# Mutations in a Helical Minibinder Modelled against a Staphylococcal YolD-like Family Protein

The target was a YolD-like family protein from Staphylococcus. Structures and outcomes alike were computed, not measured: every statement about binding below is a prediction resting on a modelled interface.

Target sequence: MIPEQYERINAFIENQNKITMPSLSDDQFNILNRRLIEKYTTHQLAMISYFRNGTIHSIAAYIKRIDTLKRYITISNENGSQTMKLKFAVLCYIE

Starting binder sequence, the first parent: SAREALLERIARLAVNVIRGEPDRQVRMFELLSFELAAIDPEQRRQLRESLERLAREKGNPDARELARLIDSVSPDELRRVVRRVRERLNQ

Predicted starting complex, target first:
Amino acid sequence: MIPEQYERINAFIENQNKITMPSLSDDQFNILNRRLIEKYTTHQLAMISYFRNGTIHSIAAYIKRIDTLKRYITISNENGSQTMKLKFAVLCYIE
Amino acid sequence: SAREALLERIARLAVNVIRGEPDRQVRMFELLSFELAAIDPEQRRQLRESLERLAREKGNPDARELARLIDSVSPDELRRVVRRVRERLNQ
Repeated sequence: MIPEQYERINAFIENQNKITMPSLSDDQFNILNRRLIEKYTTHQLAMISYFRNGTIHSIAAYIKRIDTLKRYITISNENGSQTMKLKFAVLCYIE
Repeated sequence: SAREALLERIARLAVNVIRGEPDRQVRMFELLSFELAAIDPEQRRQLRESLERLAREKGNPDARELARLIDSVSPDELRRVVRRVRERLNQ
């Protein structure tokens, strides 16, 4: 079995798993915005799904800041020791 | 009444600013900015700054006027404005 064939097979499998950023419907945007507001104002843990590098990722986090000028959110773990910024444009849904 | 006329003027200005944005995703995020402003004073400050920037950088006269008016209404009044904006955007 030739190593180059394994590399081509693995690259093919990886490419089959990549997607493009989903286009959200108006209803999906309305739900996203409502959930964003809810989790932000109630300070509750959210499951945030976002698009990155060809796949959708999920993270459990608290929404600490919404920056409508630069259009990103800041999310964190419970005590705020780890933070991450996500642009509005990569958000898919929030639970 | 003069208060209702003010709320209607703010709603019309907000609709004009949102509709002036050609990107649907950006329009939805602008609407989010108004919704947050009705709940949180820091978010109202961010909305005012966004409107001021739009007025300066794009010469948007509706954004300039709206920035002047946005602090003249209560949170309850702003929630009523947001409802009117949603209704108009659906027409």

1. The first variant carried Leu32Tyr and Arg53Asn. Leu32, on the binder's second helix, packed against the target's Asn33, Leu36, Ile37 and Phe88, while Arg53, on the third helix, only grazed the target's Leu69. With both mutations, the overall complex was predicted to be much more loosely bound, and the parent sequence was retained. Tyr32 kept only the contact with Asn33, Asn53 had no lasting contact, and the backbone hydrogen bond from the binder's Met28 to Asn33 disappeared. Tyrosine's larger, partly polar ring probably fitted the largely nonpolar pocket poorly, although the paired change prevents a firm assignment.

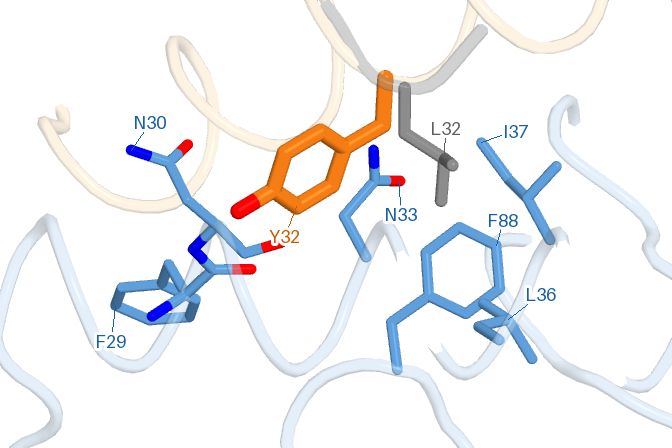
Close-up of Leu32Tyr, with the old side chain in gray, the new one in orange and the target's Phe29, Asn30, Asn33, Leu36, Ile37 and Phe88 in blue. Throughout, dashed lines are the polar contacts of just the one model drawn; the text counts only contacts that most of the models share.

2. The next variant carried Arg24Met, on the second helix. In the parent sequence, the Arg24 side chain formed a salt bridge with the target's Asp26, hydrogen-bonded to the backbone of the target's Leu24 and packed against its Phe29. The variant's affinity for the target was predicted to decrease. Met24 still lay against Asp26 and Phe29, and the binder's Leu36 gained a contact with the target's Tyr40, but both polar interactions were gone. The likely reason is charge: methionine cannot pair with an aspartate. The parent sequence was unchanged.

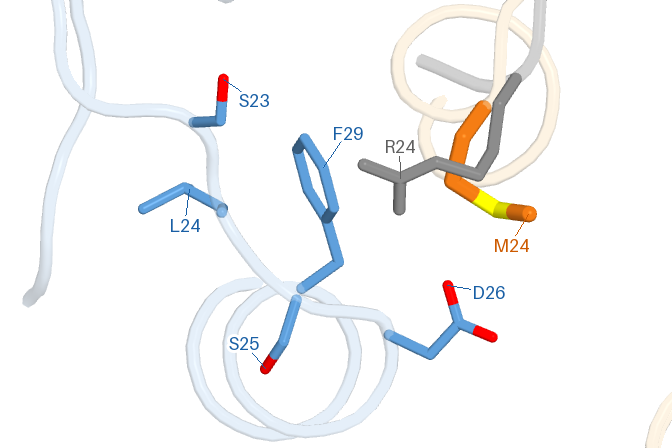
Close-up of Arg24Met beside the target's Ser23, Leu24, Ser25, Asp26 and Phe29.

3. Ser33Asn was tested at a second-helix position where the parent's serine packed against the target's Thr68, a loop residue. The mutation was predicted to hurt binding, and it was not carried forward. Asn33 of the binder kept the packing and even added a hydrogen bond to Thr68. The extra bond evidently did not compensate in the model, perhaps because asparagine is bulkier and its polar group is costly to bury.

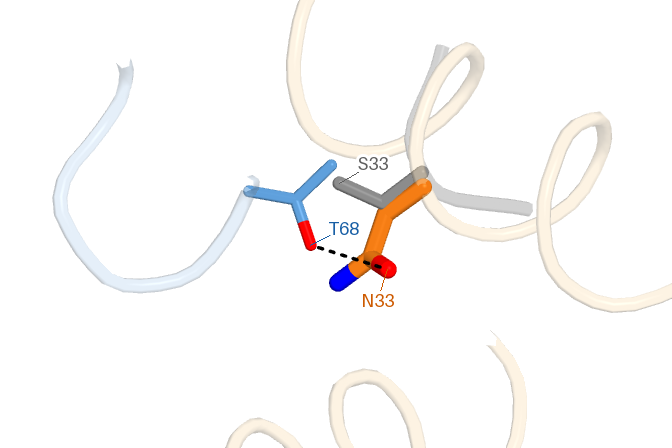
Close-up of Ser33Asn beside the target's Thr68.

4. Glu30Arg and Leu32Ile were then combined, both on the second helix. Glu30 had only brushed the target's Arg71, and Leu32 occupied the same pocket of Asn33, Leu36, Ile37 and Phe88 as before. The overall complex was predicted to be much more loosely bound, so neither mutation was kept. Arg30 made no lasting contact, and Ile32 retained only Asn33. Met28's backbone hydrogen bond to Asn33, Gln46's hydrogen bond to Thr68 and Glu49's packing on Leu69 were also lost, although the binder's Leu36 gained Tyr40. Placing an arginine near the target's Arg71 is unfavorable in charge, and isoleucine has a different shape from leucine; the pair does not show which mattered more.

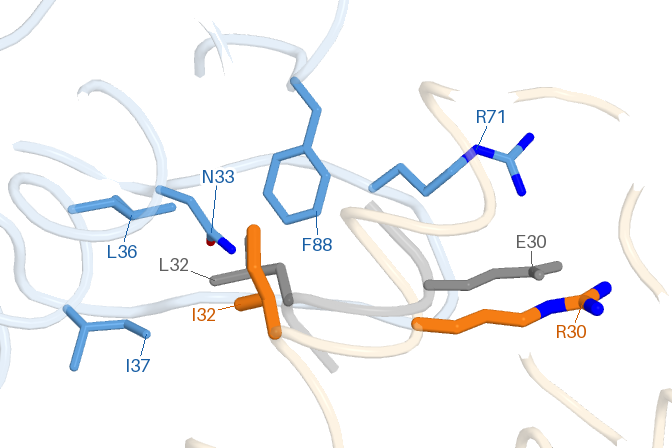
Close-up of Leu32Ile and Glu30Arg beside the target's Asn33, Leu36, Ile37, Arg71 and Phe88.

5. Leu32Tyr was examined again, now with Arg86Lys on the fifth helix, where the arginine had only skimmed the target's Asn30. Leu32 still filled its four-residue pocket in the parent sequence. The variant's affinity for the target was predicted to decrease greatly, and the parent sequence stood. Tyr32 reached Asn33 and Ile37 but not Leu36 or Phe88, and Lys86 had no lasting contact. The binder's Phe29 gained Asn33, whereas Met28's backbone bond to Asn33, Glu35's packing on Ile37 and one hydrogen bond from Gln46 to the backbone of Thr68 were lost. As in the first variant, a poor fit of the tyrosine ring is the likelier cause, though not an isolated one.

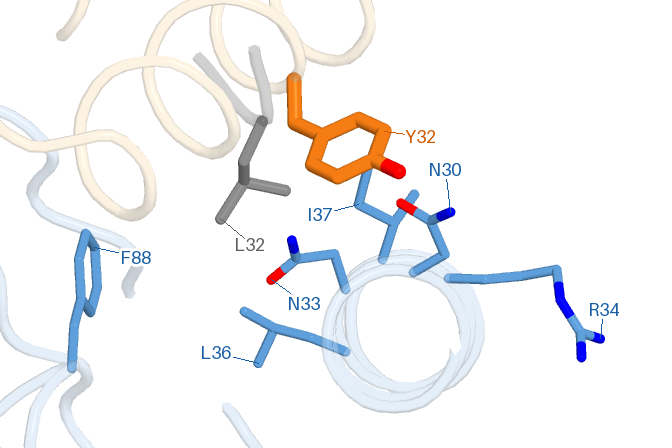
Close-up of Leu32Tyr beside the target's Asn30, Asn33, Arg34, Leu36, Ile37 and Phe88.

6. Asp40Trp altered the loop that follows the second helix, where Asp40 hydrogen-bonded to the target's Tyr40. The mutation was predicted to hurt binding severely, and the aspartate was retained. The model could not place Trp40 with any confidence, so its contacts cannot be read. A plausible reason is size, since tryptophan is far bulkier than aspartate.

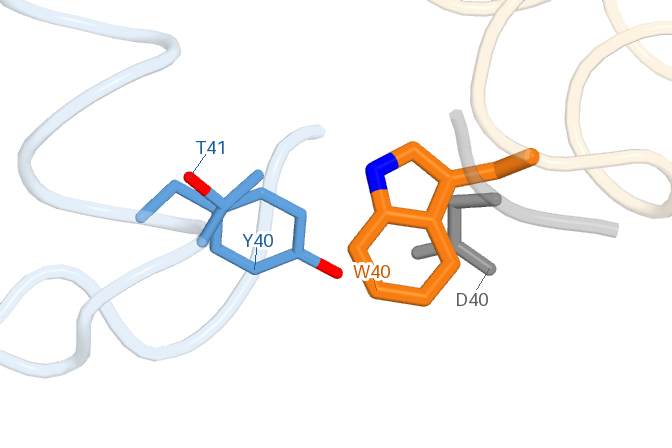
Close-up of Asp40Trp beside the target's Tyr40 and Thr41.

7. Ser33Ala returned to the position facing the target's Thr68, against which the parent's serine packed without a hydrogen bond. With this mutation, the overall complex was predicted to be more tightly bound, and Ala33 was carried into a new parent sequence. Ala33 kept the contact with Thr68, and the binder's Leu36 gained the target's Tyr40. Alanine is small and nonpolar, so it probably preserved the close approach without burying an unpaired hydroxyl.

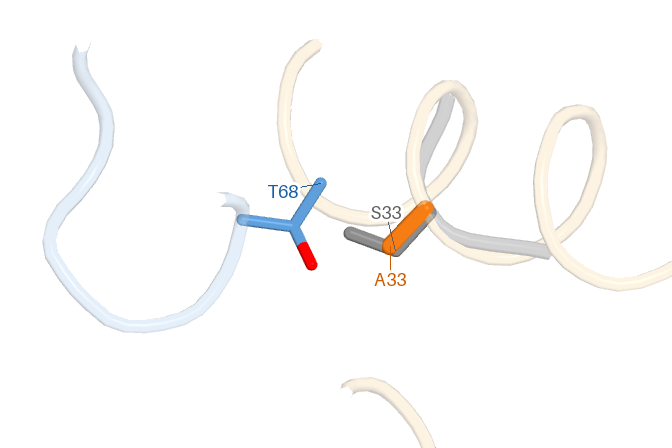
Close-up of Ser33Ala beside the target's Thr68.

8. Leu31Tyr was introduced into the second helix of the Ala33 parent, at a position with no lasting target contact. The variant's affinity for the target was predicted to decrease, and Leu31 was kept. Tyr31 made no lasting contact either, so the interface contacts do not explain the loss.

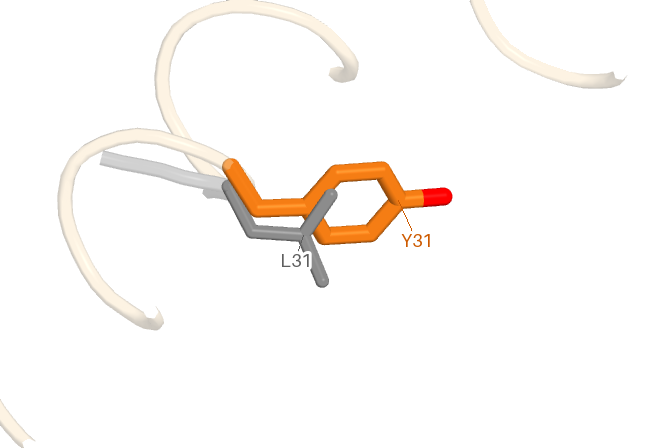
Close-up of Leu31Tyr, with no target residue close enough to be drawn.

9. Leu36Val shortened a second-helix side chain that packed against the target's Ile37, Tyr40 and Ile66. The mutation was predicted not to matter for binding, and the parent sequence kept its leucine. Val36 held Ile66 and picked up Thr68 but gave up Ile37 and Tyr40, while the binder's Phe29 gained the target's Ala89. Valine is smaller but still nonpolar, which may be why the exchange of contacts roughly balanced.

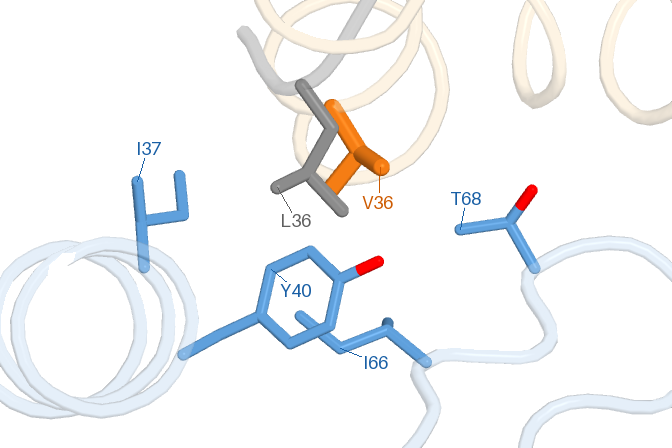
Close-up of Leu36Val beside the target's Ile37, Tyr40, Ile66 and Thr68.

10. Ala33Ser and Leu36Ile were combined on the second helix. Ala33 packed on the target's Thr68, and Leu36 on its Ile37, Tyr40 and Ile66. The overall complex was predicted to be much more loosely bound, and both parent residues stayed. Ser33 still touched Thr68; Ile36 kept Ile37 and Ile66 but lost Tyr40. The binder's Arg24 also lost its packing on the target's Phe29, which the binder's own Phe29 now contacted. Restoring the serine hydroxyl may have contributed, but these modest changes in contact do not account for so large a loss.

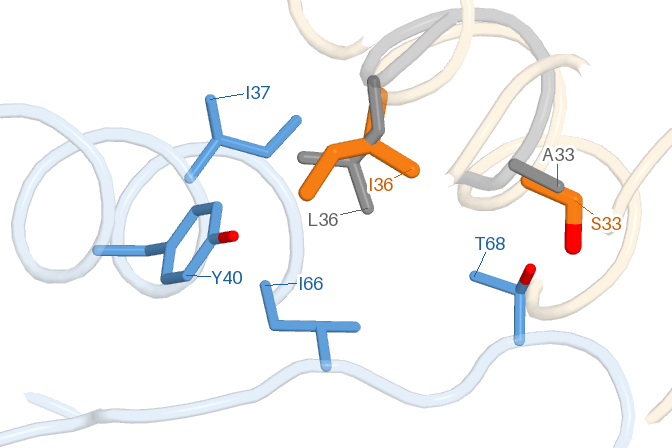
Close-up of Leu36Ile and Ala33Ser beside the target's Ile37, Tyr40, Ile66 and Thr68.

11. Leu36Phe placed an aromatic ring where leucine packed against Ile37, Tyr40 and Ile66 of the target. The variant's affinity for the target was predicted to decrease greatly, and leucine was retained. Phe36 kept all three contacts, and Gln43 gained a hydrogen bond to Thr68, but Glu49 on the third helix no longer packed on Leu69. The larger ring may have been accommodated only at the expense of its surroundings.

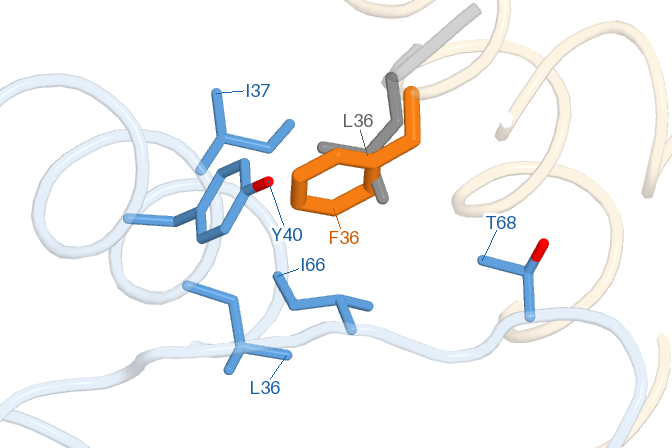
Close-up of Leu36Phe beside the target's Leu36, Ile37, Tyr40, Ile66 and Thr68.

12. Met28Thr changed a second-helix residue whose side chain packed on the target's Phe29 and whose backbone hydrogen-bonded to Asn33. The mutation was predicted to hurt binding, and methionine remained. Thr28 preserved both interactions, though the binder's Phe29 lost its packing on the target's Arg71. Threonine is shorter and more polar, and so probably covers the aromatic Phe29 less well.

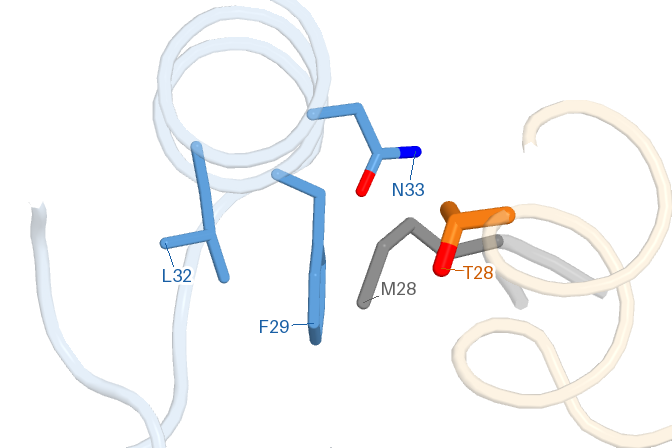
Close-up of Met28Thr beside the target's Phe29, Leu32 and Asn33.

13. Gln43Glu lay on the third helix, where the glutamine side chain hydrogen-bonded to the backbone of the target's Ile66. The overall complex was predicted to be much more loosely bound, and Gln43 was kept. Glu43 had no reliable placement in the model. Because the two side chains are similar in size, the added negative charge is the likelier problem.

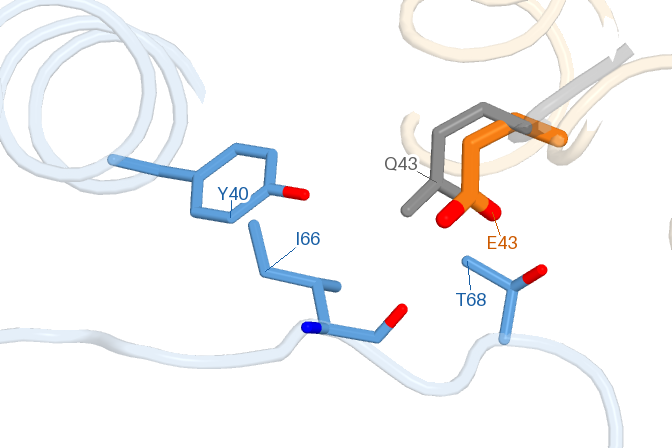
Close-up of Gln43Glu beside the target's Tyr40, Ile66 and Thr68.

14. Leu32Ile was now tested alone, against the same contacts with the target's Asn33, Leu36, Ile37 and Phe88. The variant's affinity for the target was predicted to decrease greatly, and the parent sequence was unchanged. Ile32 kept only Asn33, and the binder's Phe29 lost Arg71. Since isoleucine is as nonpolar as leucine, side-chain shape seems to matter here as well as greasiness.

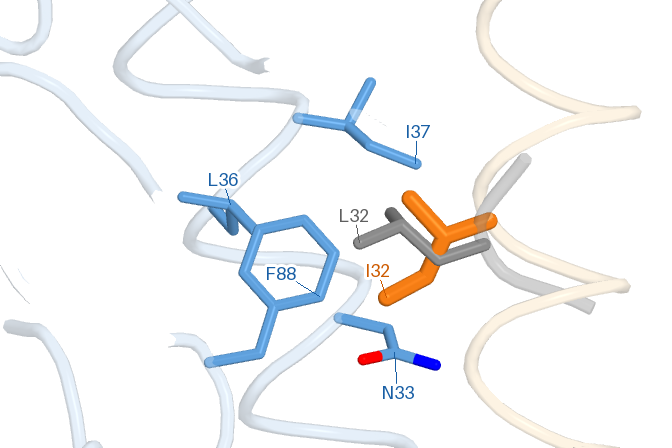
Close-up of Leu32Ile beside the target's Asn33, Leu36, Ile37 and Phe88.

15. Phe29Glu replaced an aromatic residue on the second helix that packed against the target's Arg71 and Phe88. The mutation was predicted to help binding, and Glu29 joined Ala33 in a new parent sequence. Glu29 kept both contacts and added a salt bridge with Arg71. The opposite charges offer a simple explanation.

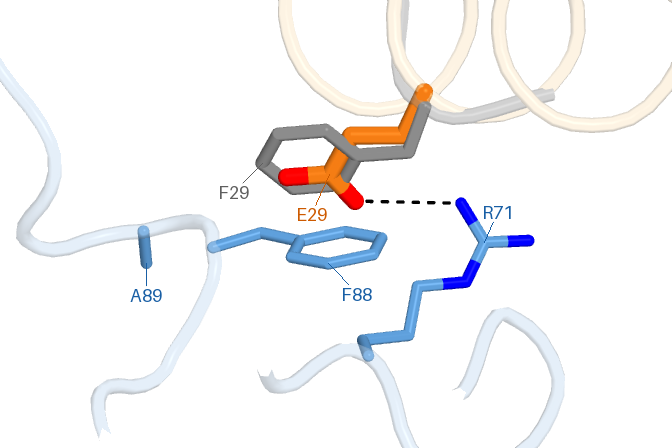
Close-up of Phe29Glu beside the target's Arg71, Phe88 and Ala89.

16. Val26Asp and Leu31Tyr were combined on the second helix. Val26 had just grazed the target's Arg71, and Leu31 had no lasting contact. The overall complex was predicted to be much more loosely bound, and neither mutation was kept. The binder's Asp26 formed a salt bridge with Arg71, while Tyr31 again touched nothing lastingly. Glu29 already paired with that arginine, so the added bridge may have been largely redundant; the contacts do not explain the size of the loss.

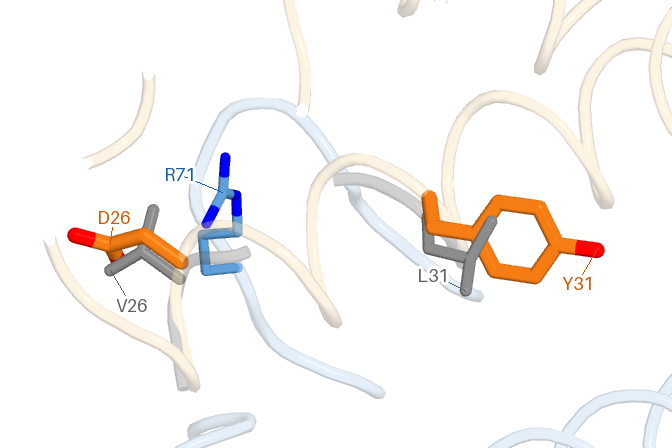
Close-up of Val26Asp and Leu31Tyr beside the target's Arg71.

17. Leu32Ile and Leu36Met were combined next. Leu32 filled its usual pocket, and Leu36 packed on the target's Ile37 and Ile66. The variant's affinity for the target was predicted to decrease greatly, and both leucines were retained. Neither new side chain could be placed reliably. Leu32Ile had been harmful alone, so the contribution of Met36 remains unknown.

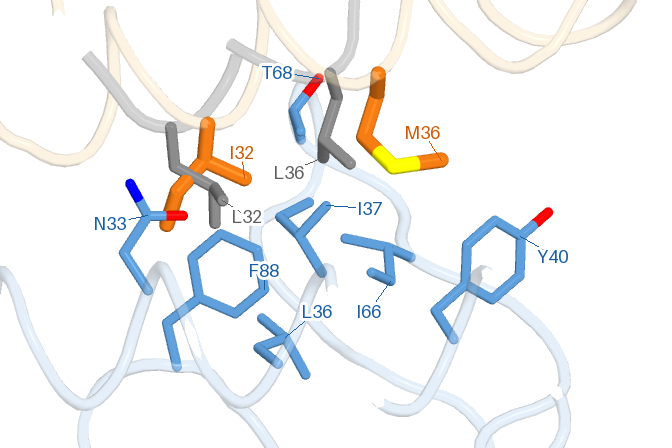
Close-up of Leu32Ile and Leu36Met beside the target's Asn33, Leu36, Ile37, Tyr40, Ile66, Thr68 and Phe88.

18. Gln43Gly and Ser50Asn changed the third helix. Gln43 hydrogen-bonded to the backbone of the target's Ile66, and Ser50 only skimmed Leu69. Together the mutations were predicted to help binding, and both entered the parent sequence. Gly43 made no lasting contact; Asn50 lightly touched Leu69 and Arg71. Elsewhere, Glu30 gained a salt bridge with Arg71, Ile39 packed on Ile37, and Gln46 hydrogen-bonded to the backbone of Ile66, while Glu35 lost Ile37 and Asp40 lost its bond to Tyr40. The new polar contacts may have outweighed those lost, but the separate effects of Gly43 and Asn50 cannot be distinguished.

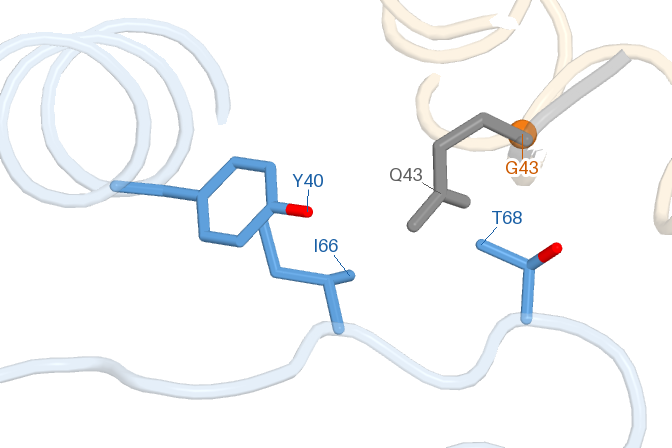
Close-up of Gln43Gly beside the target's Tyr40, Ile66 and Thr68.

19. Leu32Glu and Asn50Gln were introduced into this parent. Leu32 packed on the target's Asn33, Leu36, Ile37 and Phe88, and Asn50 lightly touched Leu69 and Arg71. The overall complex was predicted to be much more loosely bound, and the parent sequence was retained. Glu32 kept only Asn33, and Gln50 grazed Thr68 and Leu69. Asp40 regained its bond to Tyr40, but Arg24 lost a hydrogen bond to Ser23, Glu29 its packing on Arg71, and Glu30 its salt bridge. A charged group in a mostly nonpolar pocket is the probable cause, although Asn50Gln was not tested separately.

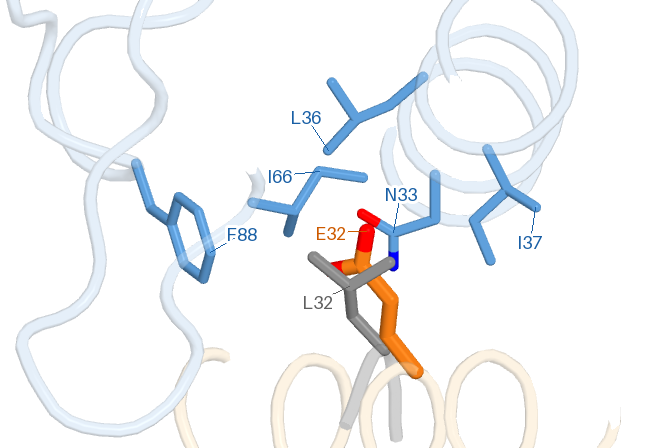
Close-up of Leu32Glu beside the target's Asn33, Leu36, Ile37, Ile66 and Phe88.

The best design overall was therefore the parent carrying Phe29Glu, Ser33Ala, Gln43Gly and Ser50Asn, predicted to bind far better than the starting sequence: SAREALLERIARLAVNVIRGEPDRQVRMEELLAFELAAIDPEGRRQLRENLERLAREKGNPDARELARLIDSVSPDELRRVVRRVRERLNQ

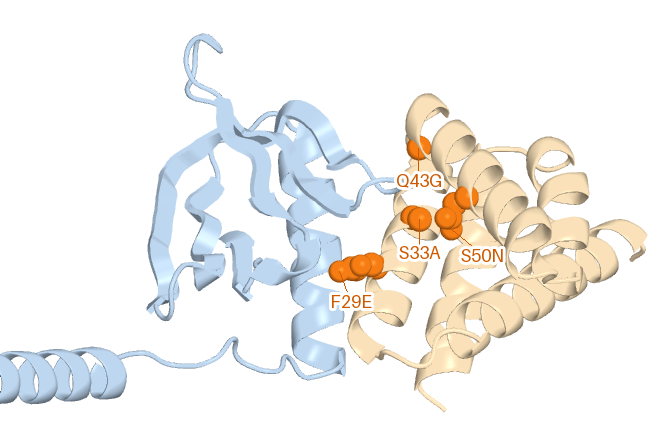
The whole final complex, with the target in pale blue, the binder in pale orange and the side chains that differ from the start shown as orange spheres.

In summary, the predictions favor a binder whose second helix combines a nonpolar center with charged residues matched to the target. Position 32 carries the center and calls for leucine: isoleucine failed alone, and every variant with tyrosine or glutamate there was also much worse. Position 36 favors a moderate aliphatic side chain; valine was tolerated and phenylalanine was not, while isoleucine and methionine were tested only in combination. Position 28 prefers methionine to threonine against the target's Phe29. Position 33 should be small and nonpolar, with alanine favored over serine and asparagine facing Thr68.

Among the charged positions, arginine at 24 suits the target's Asp26, and glutamate at 29 suits its Arg71. A further acid at 26 brought no evident benefit, though it was tested only alongside Leu31Tyr. On the third helix, glutamate at 43 should be avoided, whereas glycine was acceptable together with Asn50; Gln46 supplies hydrogen bonds to the strand and loop around Ile66 and Thr68. Tryptophan at 40 and tyrosine at 31 are also best avoided. More generally, an added hydrogen bond or salt bridge did not guarantee a better prediction: fit and burial had to be satisfied as well.